The target is the Cyclic-phosphate processing Receiver domain-containing protein from Acidobacteriota.

Target sequence: MTERILIVEDDEGRCNWFRAQLLNYELDITCDVTEAICWLKERDYRVIFLDHDLVTEQYEATDFDDERTGYAVAQWLAAHPEYQREAEIVIHSLNYPGAERMLRVLQESGRQARHIPFTTLMMDPPL

Starting nanobody, numbered sequentially rather than by an antibody scheme: DVQLQASGGGSVQAGGSLRLSCVASQNISNFSRIGWYRQVPGSQRERVALILVVLISYAGSVEGRFTISRDNAKNSIYLQMNNLKPEDSAVYYCRAGYNGSYWGQGTQVTVSS

Predicted structure:
């Protein structure tokens, strides 16, 4: 039985990296918070990768709400402990303040979550 | 600092099996990167097997023959090596940590044709 991975990410380069590394897994990839939550209600995931910043325009504007970031997905998971009970949650964001908020809300809810920035995730340190 | 003690190497005929073990001096449940590497003299150390969080990958030359695993209760990391070939002869190193910062001292594997 093929295990399933959720990837909440808006950067195409990173999405392509995930596809190349995870060939033996079934990948669900989205940058849409509503679609991610829909899938979380319908499917079981082995690992859930969450980025914080999900739209390009948010890098150019400061008027950004939590409802359109990965924080919304983290909040939903924290509020609905009956879903995804066995999933590992990896916050891969380079937005350290955002990642810390996501990590805190997930850990306070009793979930197993960790922050592995994408640059760390993709690299194997030189020998 | 975490100490990693690798063992289980030895000499074996081609087609044989060996199981490498690596015992950590502390709890490993929070380690996100766990791997086995190997090196022959004069060559670069190459990655053989990796567990990244829970995602497992292997070098193409060992896929289907080698299995990496961990036992958090025993603070131990394993490499089961089956159907060994002479080209698998090398010093094998375990690597582990939150970001893979620590290395074991290595254990020699020698496969005779």

All structures and binding effects here are computed estimates that still need testing by experiment.

Q: How does arginine 33 to glutamate rate as a change to the binder?

A: Harmful, most likely, so the starting design remains the parent. Arg33, in CDR1, hydrogen-bonds to the backbone of target Thr120 and Met123, whereas the glutamate candidate cannot be placed reliably. Glutamate cannot donate such bonds, and the target's nearby Asp124 may repel it.

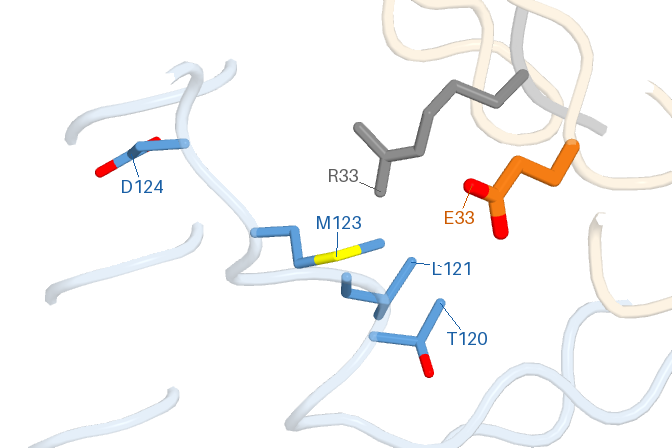
Arginine 33 to glutamate beside target Thr120, Met123 and Asp124, with the old side chain gray, the new one orange and target residues blue. Throughout, dashed lines are the polar contacts of just the one model drawn; the text counts only contacts that most of the models share.

Q: Could you tell me whether tyrosine 98 to glutamate improves affinity?

A: No, predicted affinity is about steady, and the parent stays. This CDR3 position gives up its hydrogen bond to the backbone of target His115. Gains elsewhere, including a backbone bond from binder Ile56 to target Tyr25, may compensate.

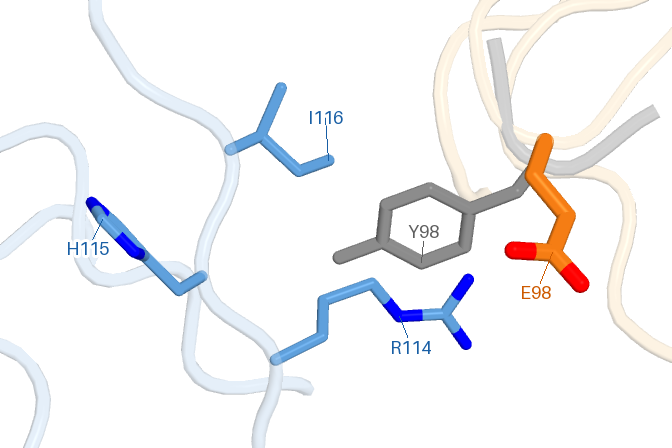
Tyrosine 98 to glutamate, with target Arg114, His115 and Ile116.

Q: What does isoleucine 56 to proline do to affinity?

A: It raises predicted affinity, and this candidate becomes the parent. Ile56, in CDR2, only grazes target Tyr25, while Pro56 hydrogen-bonds to it through the backbone. Proline's ring may hold the loop in a suitable shape. Binder Leu52 also gains contact with target Trp17, and binder Glu63 with target Asn24, though binder Ser32 loses its bond to target Arg114.

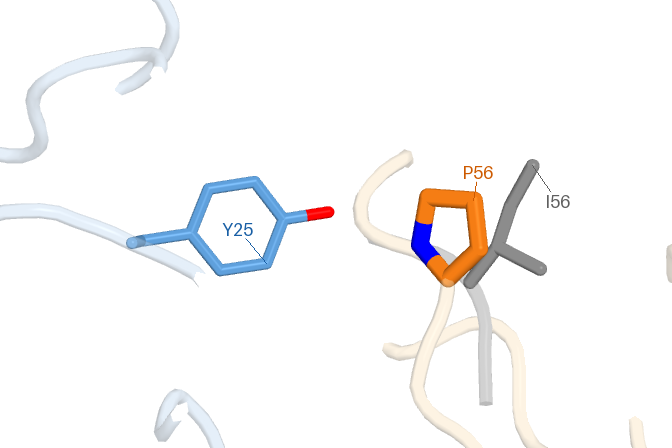
Isoleucine 56 to proline, next to target Tyr25.

Q: Is binding impaired by leucine 52 to methionine together with valine 54 to glutamine?

A: Yes, severely in the prediction, and neither is kept. In the parent's CDR2, Leu52 rests against target Trp17 and Val54 against target Arg46. The candidate has no dependable pose. Longer, more flexible side chains may fit poorly here, but the two effects cannot be separated.

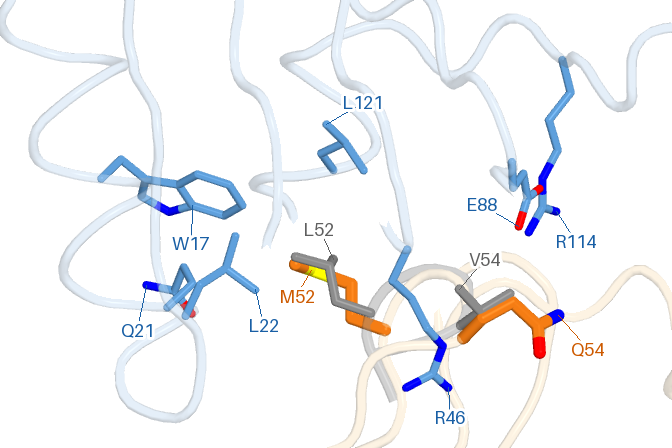
Leucine 52 to methionine and valine 54 to glutamine, among target Trp17, Leu22, Arg46 and Glu88.

Q: How would you rate leucine 55 to lysine?

A: Very harmful, most likely, so the parent stands. Binder Leu55 nestles among target Ile5, Leu22, Tyr25, Arg46, Val47 and Phe49. With lysine, no convincing complex emerges, probably because burying a charge in this largely hydrophobic pocket is costly.

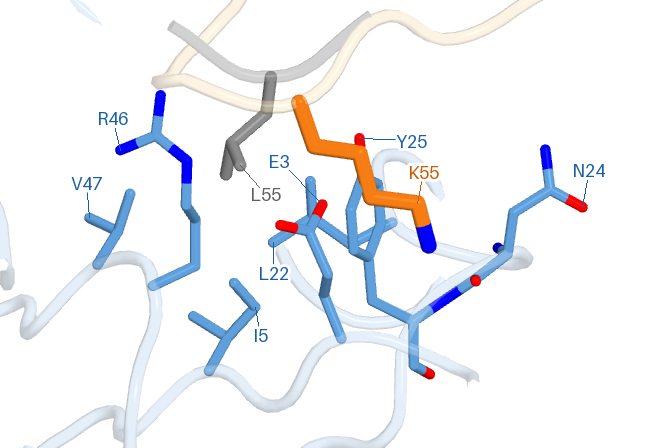
Leucine 55 to lysine, laid onto the parent's pose near target Ile5, Leu22, Tyr25 and Val47.

Q: Does affinity improve with arginine 33 to phenylalanine, arginine 95 to tryptophan and serine 101 to phenylalanine?

A: No, predicted affinity drops sharply, and all are discarded. Both binder arginines form salt bridges with target Asp124 and hydrogen-bond to the nearby backbone, while binder Ser101 has no consistent partner. The candidate's placement is uncertain. Trading those polar links for aromatic bulk is a plausible cause, though no single change can be blamed.

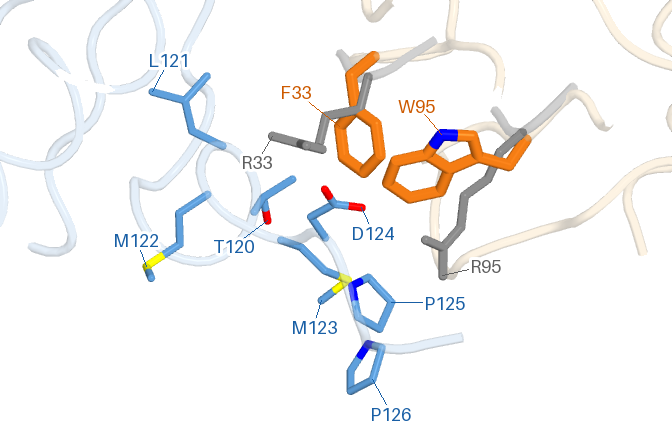
Arginine 33 to phenylalanine and arginine 95 to tryptophan, laid onto the parent's pose along target Thr120 to Pro126.

Q: What do leucine 50 to glycine and leucine 55 to histidine do to affinity?

A: They lower it greatly in the model, and the parent is retained. Binder Leu50 only brushes target Gln21, whereas Leu55 fills the target's hydrophobic pocket. Polar histidine may suit that pocket badly, and glycine may loosen CDR2, but there is no trustworthy pose to help decide.

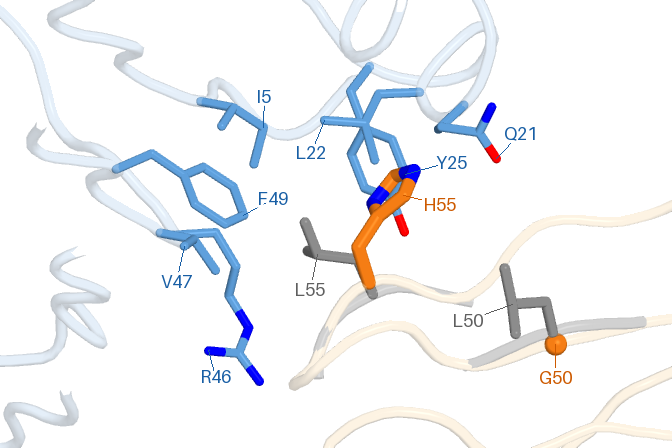
Leucine 55 to histidine and leucine 50 to glycine, laid onto the parent's pose by target Gln21, Leu22, Tyr25 and Phe49.

Q: Is binding impaired by serine 29 to aspartate plus arginine 33 to glutamine?

A: Not at all; predicted binding is enhanced, making this the new parent. Binder Gln33 keeps the hydrogen bond to target Leu121's backbone and the packing against Met123, but gives up the salt bridge to Asp124, which therefore seems dispensable. Binder position 29 loses a faint contact with target Arg114, and binder Ser32 gains a bond to target Thr120's backbone. Either change could be responsible.

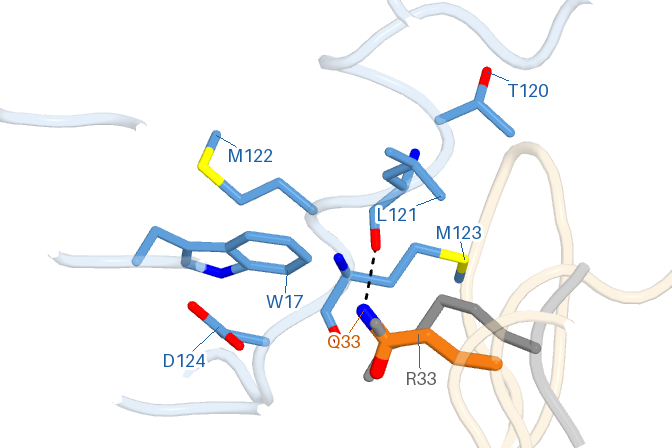
Arginine 33 to glutamine, with target Trp17 and Thr120 to Asp124.

Q: How do leucine 52 to valine and glycine 97 to valine rate together?

A: Harmful, most likely, and neither carries forward. The shorter binder Val52 still meets target Leu22 but no longer reaches Trp17. Binder Val97 settles against target Met123 while binder Gln33 loses that same contact, so the added packing may be merely an exchange.

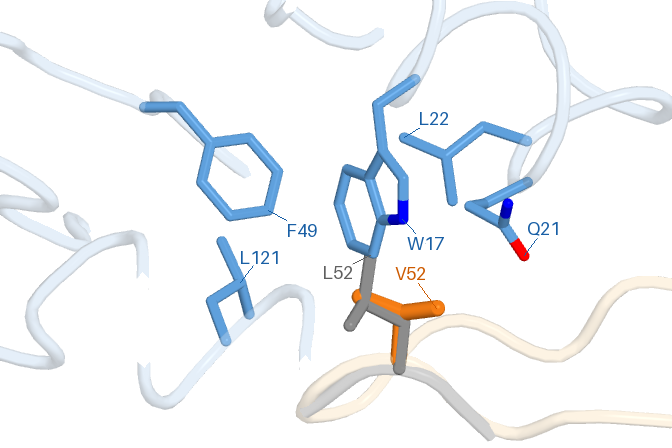
Leucine 52 to valine, near target Trp17, Leu22 and Leu121.

Q: Would you tell me whether asparagine 99 to glycine improves affinity?

A: No, computed affinity holds roughly steady, and the parent keeps Asn99. Either residue makes only glancing contact with target Thr120, which suggests that this CDR3 side chain contributes little in this parent.

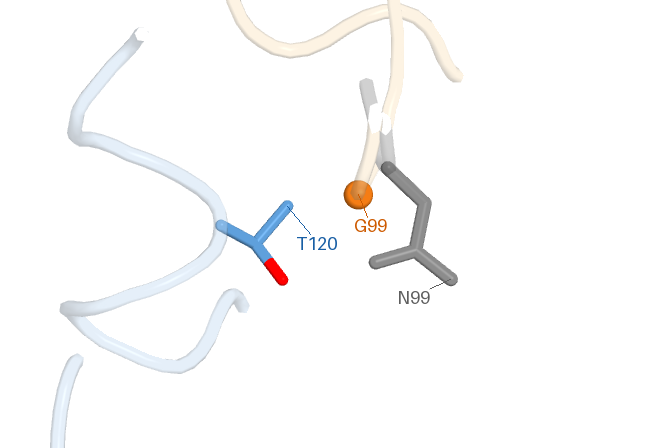
Asparagine 99 to glycine, beside target Thr120.

Q: What does serine 57 to tyrosine do to affinity?

A: It lowers predicted affinity steeply and is dropped. The binder's small Ser57 hydrogen-bonds to the backbone of target Gln21. With tyrosine the binder docks differently, and the new side chain lies against target Arg46 and Leu127 and bonds to Glu88. The ring probably does not fit the original arrangement, and new contacts need not make up for the ones they replace.

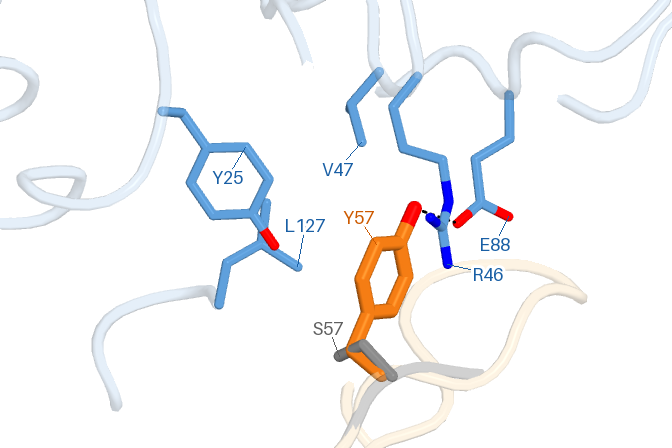
Serine 57 to tyrosine, with the parent laid onto the new pose near target Arg46, Glu88 and Leu127.

Q: Is binding impaired by tyrosine 58 to asparagine?

A: Yes, it is predicted to be impaired, so Tyr58 stays. The backbone of this CDR2 residue hydrogen-bonds to target Asn24, whereas Asn58 only skims target Leu23 and Asn24. Binder Glu63 loses its bond to Asn24 too. The side chain seems to influence where the backbone sits.

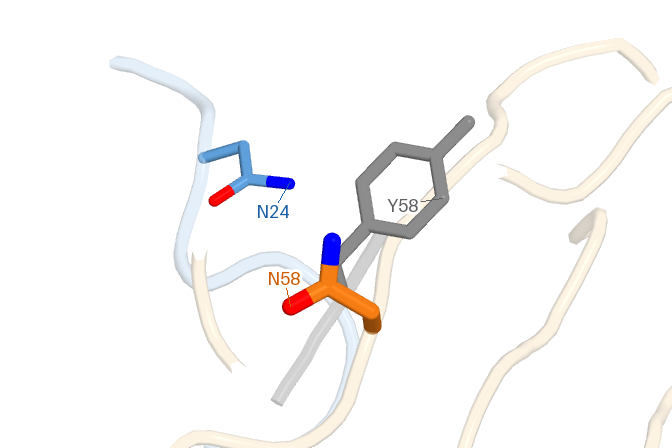
Tyrosine 58 to asparagine, beside target Asn24.

Q: How does glutamine 33 to tyrosine rate?

A: Harmful, most likely, leaving the parent in place. Binder Tyr33 bonds to the backbone of target Met123 but sacrifices glutamine's bond to Leu121 and its packing against Met123. A slim, flexible hydrogen-bond donor appears to suit this stretch better than a rigid ring.

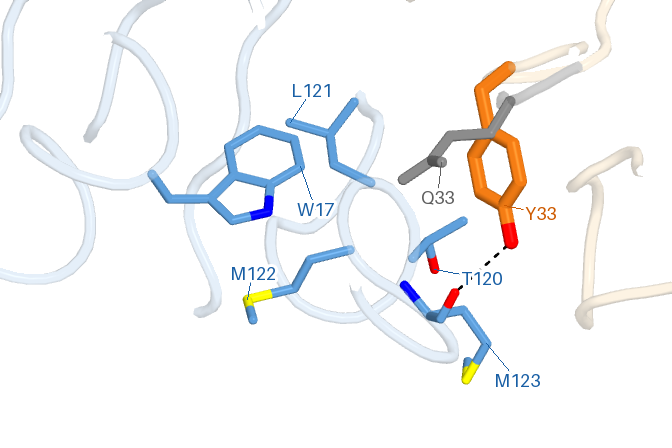
Glutamine 33 to tyrosine, with target Trp17 and Thr120 to Met123.

Q: Does tyrosine 58 to methionine improve affinity?

A: No, modelled affinity is about the same, and the change is not adopted. Binder Met58 preserves the backbone bond to target Asn24 that asparagine loses, so an aromatic ring appears unnecessary for it.

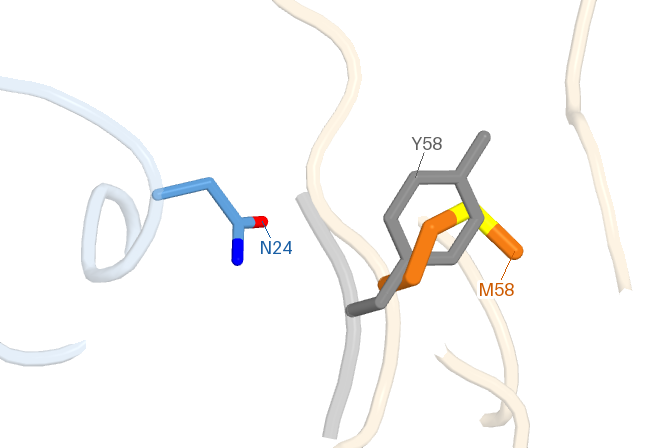
Tyrosine 58 to methionine, next to target Asn24.

Q: What does valine 54 to threonine do to affinity?

A: It raises predicted affinity greatly, and this candidate takes over as parent. Binder Val54 simply leans on target Arg46. Thr54 makes a backbone hydrogen bond to that arginine and also bonds to target Glu88. Threonine keeps valine's compact, branched shape while adding a hydroxyl, which likely suits this charged rim of the pocket. Binder Leu50 also gains packing against target Gln21.

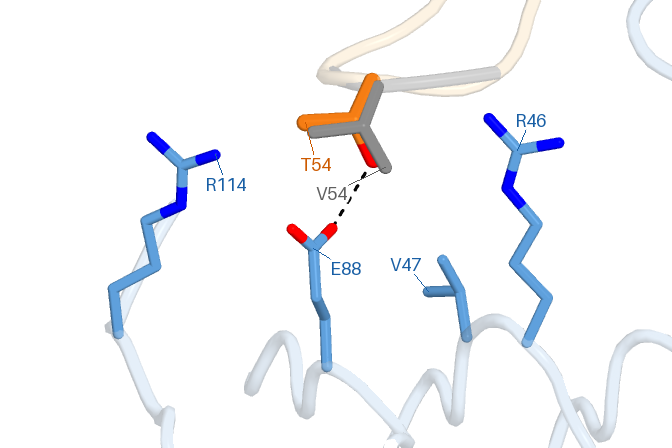
Valine 54 to threonine, among target Arg46, Val47, Glu88 and Arg114.

Q: Is binding impaired by combining asparagine 30 to aspartate, asparagine 99 to glycine and glycine 100 to lysine?

A: Not at all; it is enhanced in the prediction, and all three enter the parent. Binder Asp30 comes just within reach of target Arg114. Binder Asn99, which in this parent hydrogen-bonds to target Thr120, gives way to a glycine bonded backbone to backbone. Binder position 100 loses its backbone bond to target Met123, and the lysine only brushes Met123 and Asp124. Complementary charges may help, but the credit cannot be divided, and Gly99 alone is neutral in an earlier parent.

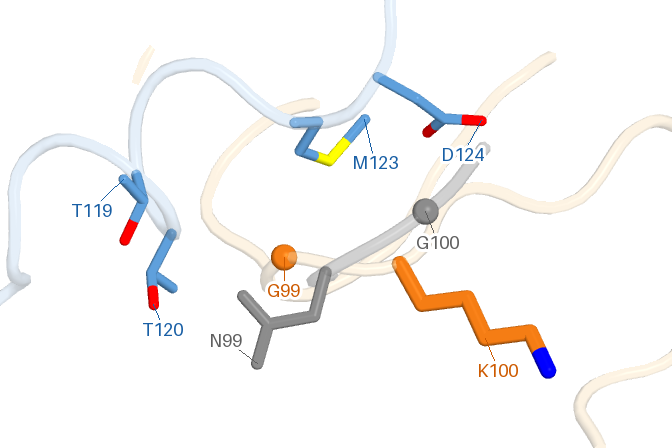
Asparagine 99 to glycine and glycine 100 to lysine, by target Thr119, Thr120, Met123 and Asp124.

Q: How would you rate tyrosine 58 to phenylalanine?

A: Neutral, most likely, so the parent keeps tyrosine. The backbone bond to target Asn24 survives, suggesting that tyrosine's hydroxyl adds little.

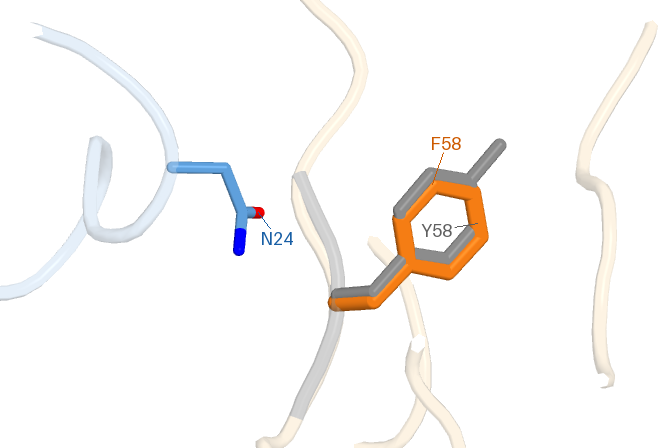
Tyrosine 58 to phenylalanine, with target Asn24.

Q: Does affinity improve with aspartate 30 to glutamate, valine 53 to methionine and tyrosine 58 to tryptophan?

A: No, predicted affinity drops, and the parent stands. Binder Glu30 gains a salt bridge to target Arg114, and binder Met53 reaches beyond target Ile116 to Arg114 and Leu121. Binder Trp58 keeps the backbone bond to target Asn24 and adds packing there, while binder Glu63 loses its bond to that residue. That loss may matter, but the contacts, mostly gains, do not readily explain the drop.

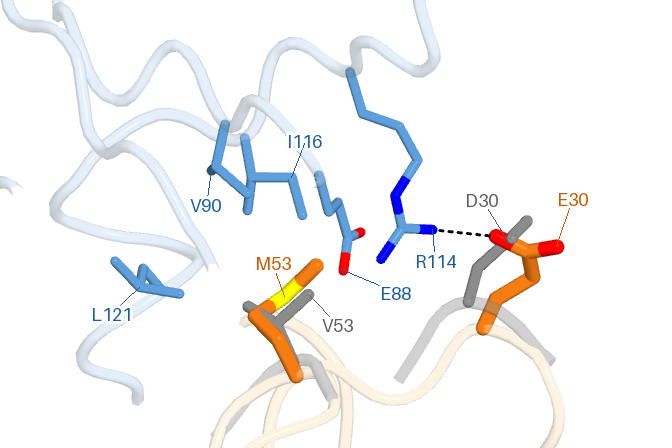
Valine 53 to methionine and aspartate 30 to glutamate, near target Arg114, Ile116 and Leu121.

Q: Which design comes out best overall?

A: It is the one combining serine 29 to aspartate, asparagine 30 to aspartate, arginine 33 to glutamine, valine 54 to threonine, isoleucine 56 to proline, asparagine 99 to glycine and glycine 100 to lysine. It is predicted to bind far better than the starting design, and its interface is modelled with confidence.

Final sequence: DVQLQASGGGSVQAGGSLRLSCVASQNIDDFSQIGWYRQVPGSQRERVALILVTLPSYAGSVEGRFTISRDNAKNSIYLQMNNLKPEDSAVYYCRAGYGKSYWGQGTQVTVSS

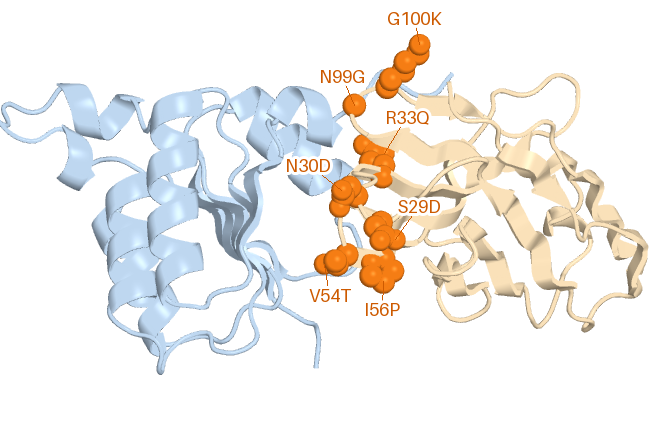
The whole final complex, with the target pale blue, the binder pale orange and side chains that differ from the start as orange spheres.

Q: What does this target want from a binder?

A: The predictions favor a hydrophobic CDR2 anchor, with Leu55 in the pocket around target Leu22, Tyr25 and Phe49, and Leu52 reaching target Trp17. Around it they favor compact residues that make hydrogen bonds: Thr54 to target Arg46 and Glu88, Pro56 through its backbone to target Tyr25, and Ser57 to target Gln21. Binder position 58 accepts tyrosine, phenylalanine or methionine, each preserving the backbone bond to target Asn24.

Along target Thr120 to Pro126, they favor hydrogen bonds to the backbone, supplied by binder Ser32, Arg95, Gly99 and a flexible donor such as glutamine at position 33.

They argue against lysine at binder position 55, a bulky ring at 57, asparagine at 58, and glutamate or tyrosine at 33. Histidine at 55, glutamine at 54 and replacements for Leu52 or Arg95 also look risky, though they fare poorly only in combinations that leave their own effects unknown.